Researcher: This site on a bacterial DapH/DapD/GlmU-related protein has strands rich in valine and isoleucine, bordered by more polar loops. A partner has to cover greasy side chains without leaving polar groups unpaired. Our candidate is an 87-residue minibinder.

The target sequence is SGHPIDFERRNQGLEYAYPIVVGDNVWIGAGVQVMPGVTIGSNVVIGSGSIVTKNIPSNSVAVGNPCKVIRQITDDDRRKNWDR

The starting binder is GIPVELRNLDPDEITLEPEQLSDDTVRVRITANSPEPVSVDLNLDGKASFQIPVLEPDDPDEPPRALLEFKIKDPSKIVTVTASVVS

Co-folded model of the target and the binder:
Amino acid sequence: SGHPIDFERRNQGLEYAYPIVVGDNVWIGAGVQVMPGVTIGSNVVIGSGSIVTKNIPSNSVAVGNPCKVIRQITDDDRRKNWDR
Amino acid sequence: GIPVELRNLDPDEITLEPEQLSDDTVRVRITANSPEPVSVDLNLDGKASFQIPVLEPDDPDEPPRALLEFKIKDPSKIVTVTASVVS
């Protein structure tokens, strides 16, 4: 076949390989799509059917198309609301 | 090693390759035979089920791929990544 190719293709590959980054304690409902390059933080809830096109900060509840944060999650909020 | 279990439900269509990027960060490279989306279940401390578009690069010698990164905060727990092609 051929020699290994050492040229600008590796740089182009970086452009096309935008990682999706997901933090811990992330809950995502059914039918959600996450676009390349999106970072989802930790302690996040994403509602079913959402289309995630932008980063979602930690401690968020987000829904929709496009997905948007609708409220924040606090430590007290986690103890009171999610434990139920 | 990293306590990560990879479950490839469509091994003829996609390839999953793990890579440890740091003490607590793992990347899973998803390479596909076609640019169809890949369904992923990530069982970290939560339950994340989502679809990832697999990007088709301009270079025809490069296969379509997606990259998934996550942090493992508790190495005593097994993280499972399950993947399949969305049909």

Modeller: All structures and binding outcomes here are computed, not measured. Initially, binder K47 and Q51 form backbone hydrogen bonds with target V26, I28, V32 and V34. On the next binder strand, L67 and E69 do likewise with target I20 and V22. Each variant is compared with the best design so far, the parent sequence. Residues are the binder's unless I say target.

Researcher: Is P57D+E62P+L68I+E69D harmful or helpful?

Modeller: Very harmful, the prediction suggests, and no reliable pose emerges. In the parent, loop residue P57 touches target Y16, E62 forms a salt bridge with target R9, and L68 rests against target I20 beside the hydrogen-bonding E69. Proline cannot keep that salt bridge, but any of the replacements could be responsible.

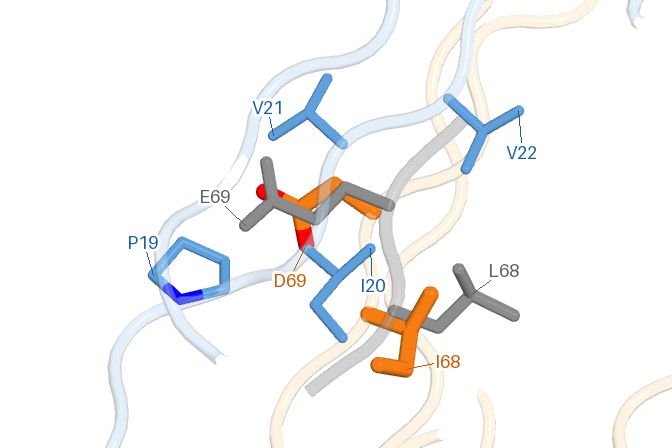
E69D and L68I are overlaid on the parent's pose near target P19 to V22, with old side chains gray, new ones orange and target residues blue. Throughout, dashed lines are the polar contacts of just the one model drawn; the text follows the consensus of the predictions, so the two can differ.

Researcher: How does G46S+D61L+L68N+E69R affect the thermodynamic favourability of binding?

Modeller: It is predicted to fall sharply, with no dependable pose. Loop residues G46 and D61 have little or no target contact. The likelier problems are a polar asparagine facing target I20 and a charge reversal beside target P19 and V21.

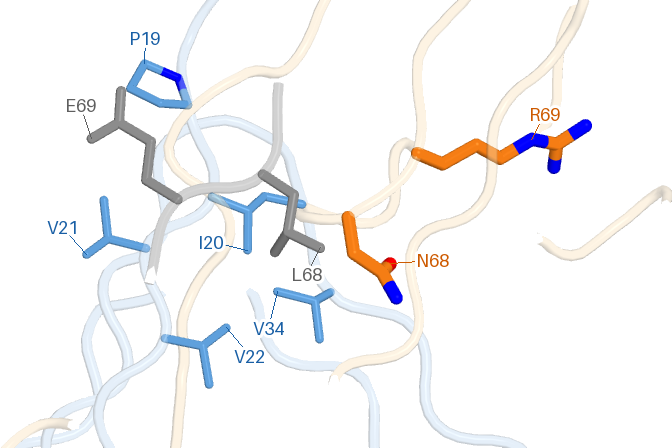
E69R and L68N are overlaid on the parent's pose near target P19 to V22 and V34.

Researcher: Does L42D+K47M+D61E+L68N reduce the binder's affinity for the target?

Modeller: Yes, predicted affinity drops steeply, and the binder's placement is uncertain. Both leucines meet hydrophobic side chains, target V22 and I20, where polar groups would be costly to bury. Methionine also replaces the lysine lying against target W27.

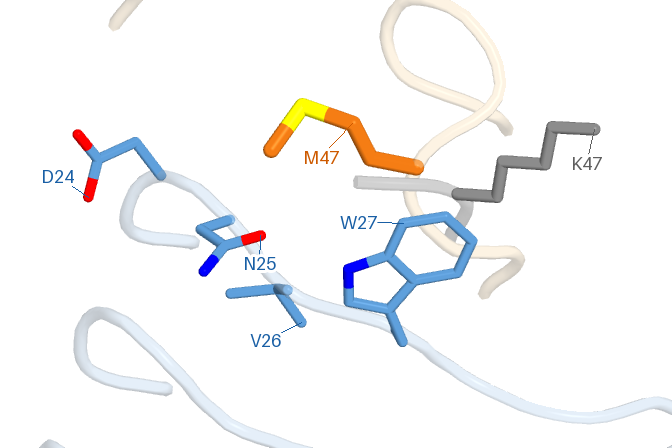
K47M is overlaid on the parent's pose near target D24 to W27.

Researcher: Does L42V+P53L+L55V+E62M help or harm?

Modeller: It harms greatly in the prediction, which finds no convincing complex. The replacements alter hydrophobic contacts with target V22, M35 and P36 and remove the charge paired with target R9. All the new side chains are nonpolar, so greasiness alone seems insufficient.

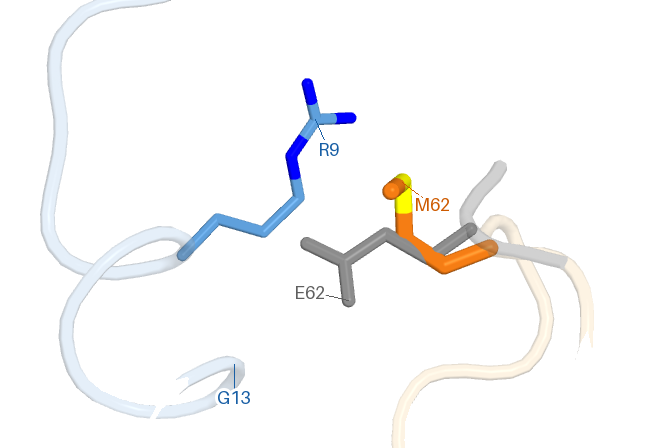
E62M is overlaid on the parent's pose near target R9 and G13.

Researcher: What happens to the favourability of binding with R65M+I72V?

Modeller: It rises greatly in the model, and this becomes the parent sequence. Strand residue R65 only grazes target A17, whereas methionine settles against it. An uncharged chain plausibly suits that methyl group better. Position 72 has no lasting contact either way, though its contribution cannot be separated.

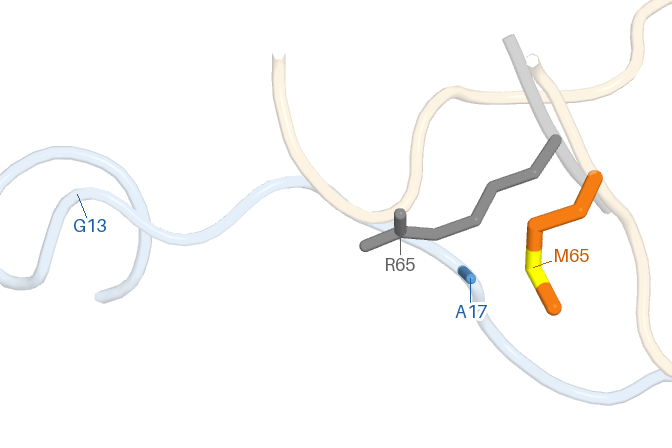
R65M is shown with target G13 and A17.

Researcher: Does V54A+L68V lower affinity?

Modeller: Yes, substantially, by prediction. Position 54 makes no lasting contact. L68 now only brushes target I20 and V22, and the shorter valine brushes just I20. The binder shifts, losing K47's backbone bond to target I28 and K73's salt bridge with target D24. The smaller side chains may support the strands less well.

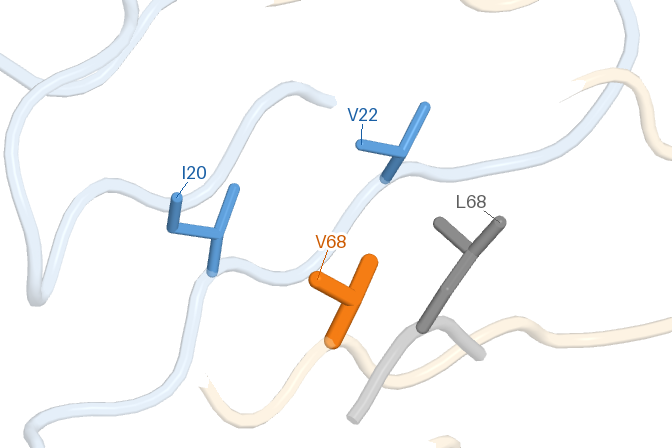
L68V is shown with target I20 and V22.

Researcher: Is L68R+E69S helpful or harmful?

Modeller: Strongly harmful, apparently, with no trustworthy pose predicted. Arginine brings charge toward target I20 and V22, while serine offers less surface than glutamate to target P19 and V21. Either could unsettle the strand pairing.

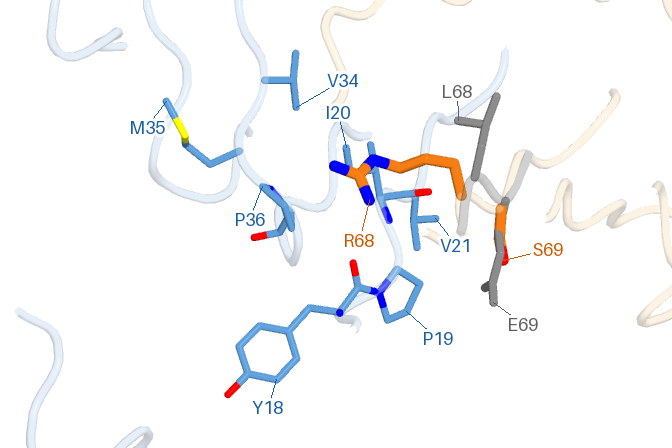
E69S and L68R are overlaid on the parent's pose near target Y18 to V21 and V34 to P36.

Researcher: How does favourability respond to K47I+A48M+P60K+E69P?

Modeller: The computed value goes far down, and the pose is unresolved. Proline lacks the backbone NH that E69 uses in pairing with target I20 and V22. K47 and A48 also change where they meet target W27 and I28, while P60 has no regular contact.

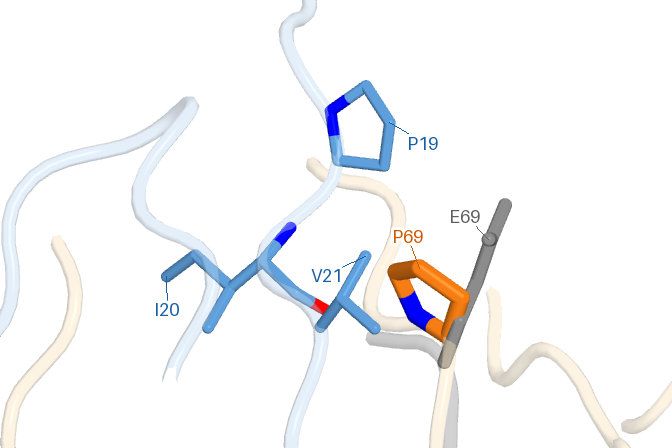
E69P is overlaid on the parent's pose near target P19, I20 and V21.

Researcher: Does S49G+Q51L+L68F+F70V reduce affinity?

Modeller: No, predicted affinity stays about level, so the parent stands. Glycine, like serine, skims target I28, G29 and V32. L51 keeps the backbone bonds to target V32 and V34, which need no particular side chain. F68 covers target I20 and V22 more fully, while V70 retreats from V22. In the shifted pose, K71 gains a backbone bond to target V22 but K73 loses its salt bridge, so gains may offset losses.

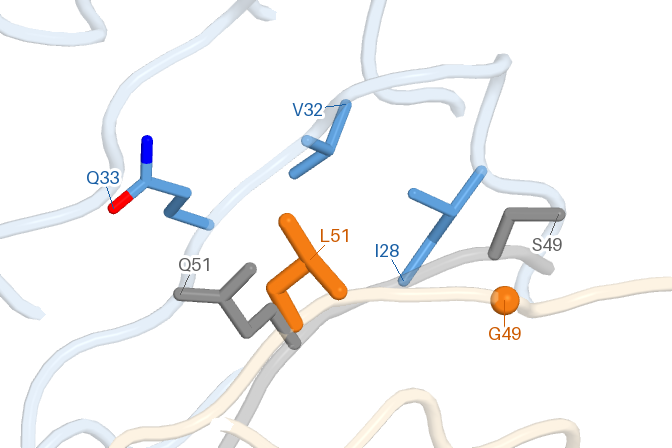
Q51L and S49G are shown with target I28, V32 and Q33.

Researcher: Is V54I+L67F harmful or helpful?

Modeller: Harmful, according to the prediction. Phenylalanine keeps leucine's contact with target P19 and backbone bond to target I20, and also reaches target A17. Position 54 still makes no lasting contact. The pose moves, but the contacts do not explain the loss.

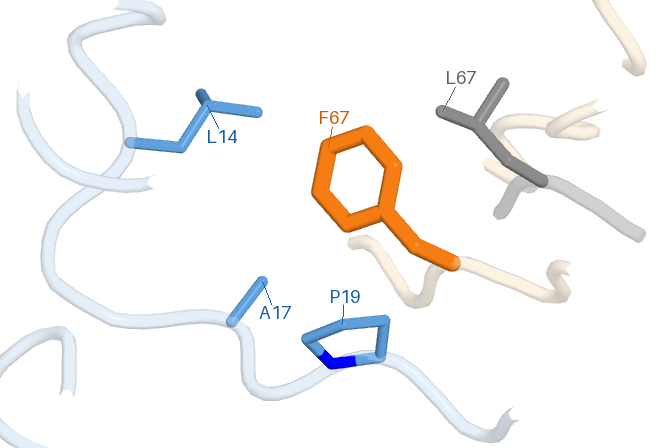
L67F is shown with target L14, A17 and P19.

Researcher: How is favourability affected by S49I+E69A?

Modeller: It drops heavily in the model, leaving no credible pose. Isoleucine adds bulk where serine skims target I28, G29 and V32. Alanine removes most of the side chain lying against target P19 and V21. Either change might matter.

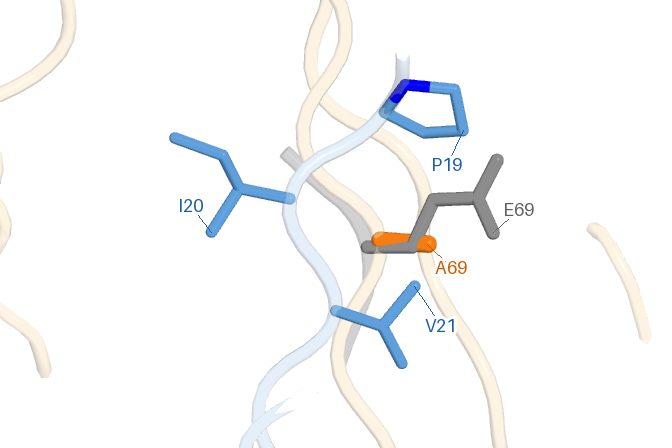
E69A is overlaid on the parent's pose near target P19, I20 and V21.

Researcher: Does F50D+E69R weaken binding?

Modeller: Yes, predicted binding is far weaker, with no settled placement. F50 sits among target I20, I28, V32 and V34, a hydrophobic cluster that should suit aspartate poorly. The accompanying charge reversal at 69 prevents blaming that alone.

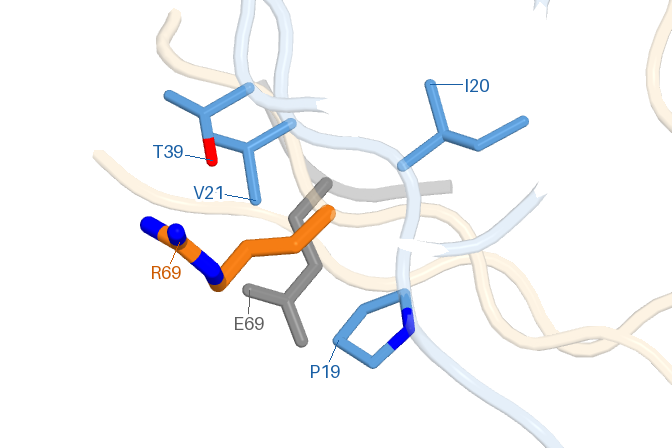
E69R is overlaid on the parent's pose near target P19 to V21 and T39.

Researcher: Would D58E+L68N help or harm?

Modeller: It is predicted to harm severely, and no clear pose results. D58, a loop residue just reaching target E15, keeps its charge. Asparagine facing target I20 and V22 is the stronger suspect, since every variant containing it fares badly, though it never appears alone.

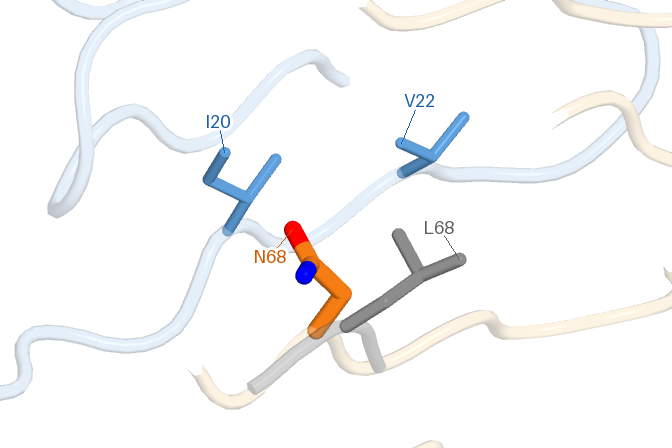
L68N is overlaid on the parent's pose near target I20 and V22.

Researcher: What does D41H+S49D+F70I+T82I do to favourability?

Modeller: It goes up in the prediction, giving a new parent sequence. Position 49 advances from a glancing contact to a backbone bond with target I28, while I70 touches target V22 less than phenylalanine does. Positions 41 and 82 make no lasting contact. As the binder shifts, K73 loses its salt bridge, but K71 meets target V21 and forms backbone bonds with target V22 and D24. Longer strand pairing may explain the gain.

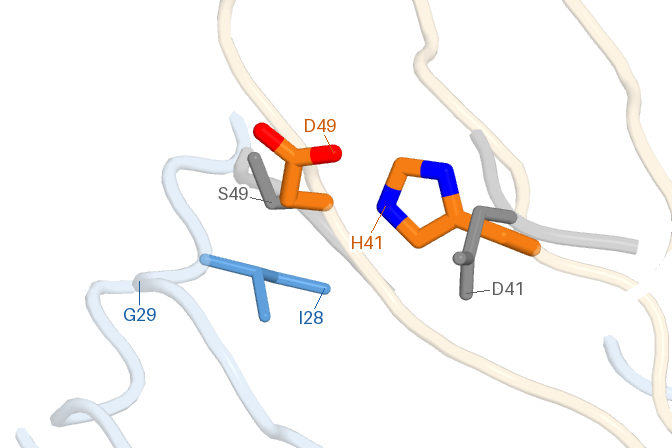
S49D and D41H are shown with target I28 and G29.

Researcher: Does P11D+A48S reduce affinity?

Modeller: No, modelled affinity is about unchanged, and the parent stays. Position 11 has no regular contact. Serine keeps alanine's contact with target I28 and adds hydrogen bonds to the backbone of target V26 and I28. These may only repay the cost of taking its hydroxyl out of water.

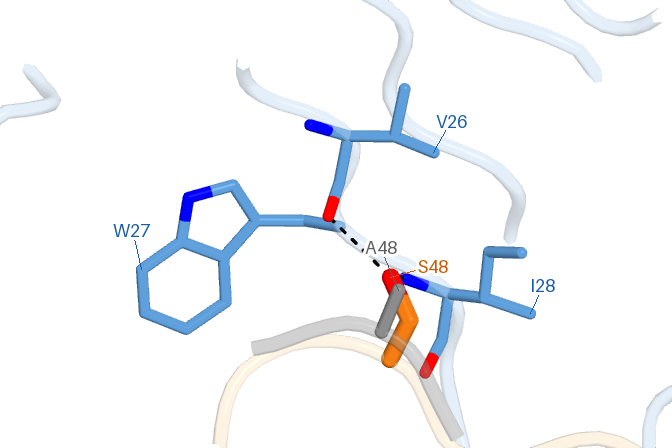
A48S is shown with target V26, W27 and I28.

Researcher: Is D45N+L55A+P57G+E69D harmful or helpful?

Modeller: Helpful, the prediction indicates, and it becomes the parent sequence. D69 gives up contact with target P19 but still touches target V21 and keeps the backbone bonds, while L68 rests more firmly on target I20. A55 and G57 withdraw from target P36 and Y16. Position 45 has no lasting contact, though neutralizing it might ease repulsion from target D24. No replacement earns sole credit, but E69D, present in an earlier poor variant, is tolerated here.

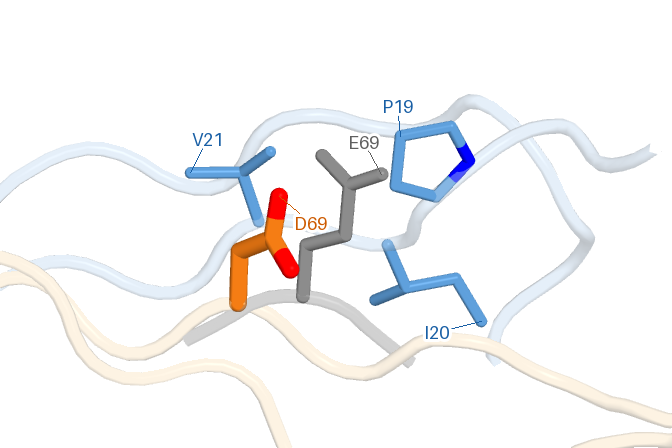
E69D is shown with target P19, I20 and V21.

Researcher: How is favourability affected by L44F+A48E+I70Y+K73Q?

Modeller: It is predicted to plunge, with no reliable complex. Larger rings at 44 and 70 may crowd target V22, glutamate puts charge against target I28, and glutamine removes a positive charge beside target D24.

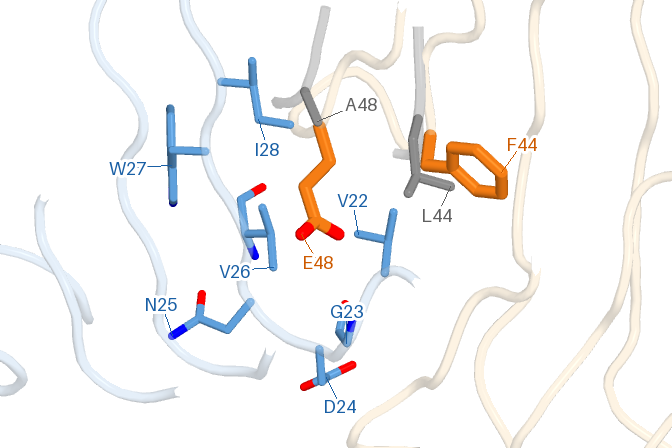
A48E and L44F are overlaid on the parent's pose near target V22 to I28.

Researcher: Which design comes out best overall?

Modeller: The one combining R65M+I72V, D41H+S49D+F70I+T82I and D45N+L55A+P57G+E69D. Its interface is confidently modelled, and its predicted binding is far better than the starting design's.

Its sequence is GIPVELRNLDPDEITLEPEQLSDDTVRVRITANSPEPVSVHLNLNGKADFQIPVAEGDDPDEPPMALLDIKVKDPSKIVTVIASVVS

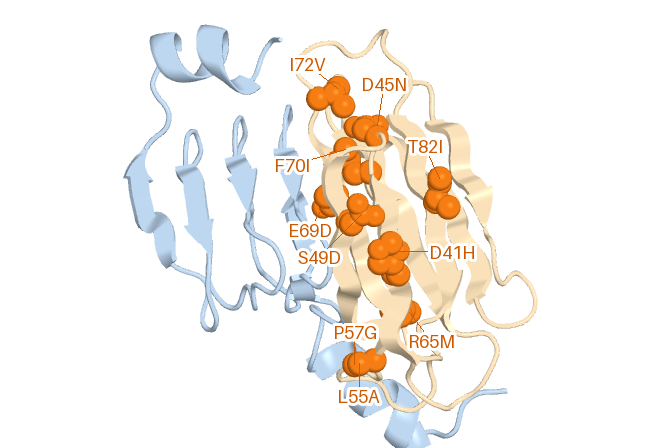
The final complex shows the target in pale blue, the binder in pale orange and side chains differing from the start as orange spheres.

Researcher: What does this target want from a binder?

Modeller: The predictions favour backbone pairing along two target edges. Binder positions 47, 49 and 51 pair with target I28, V32 and V34, and positions 67, 69 and 71 with target I20, V22 and D24.

Between those edges, they favour hydrophobic side chains: L44 against target V22, F50 against target I28, V32 and V34, and I52 and L68 against target I20. The better designs keep position 48 small and 69 acidic, with leucine at 67, methionine at 65 and lysines at 47 and 73 near target W27 and D24.

Avoid charge or asparagine at 68, charge at 48 or 50, and proline in a pairing strand position such as 69. These preferences are inferred from grouped replacements, and extra contact alone does not ensure better predicted binding.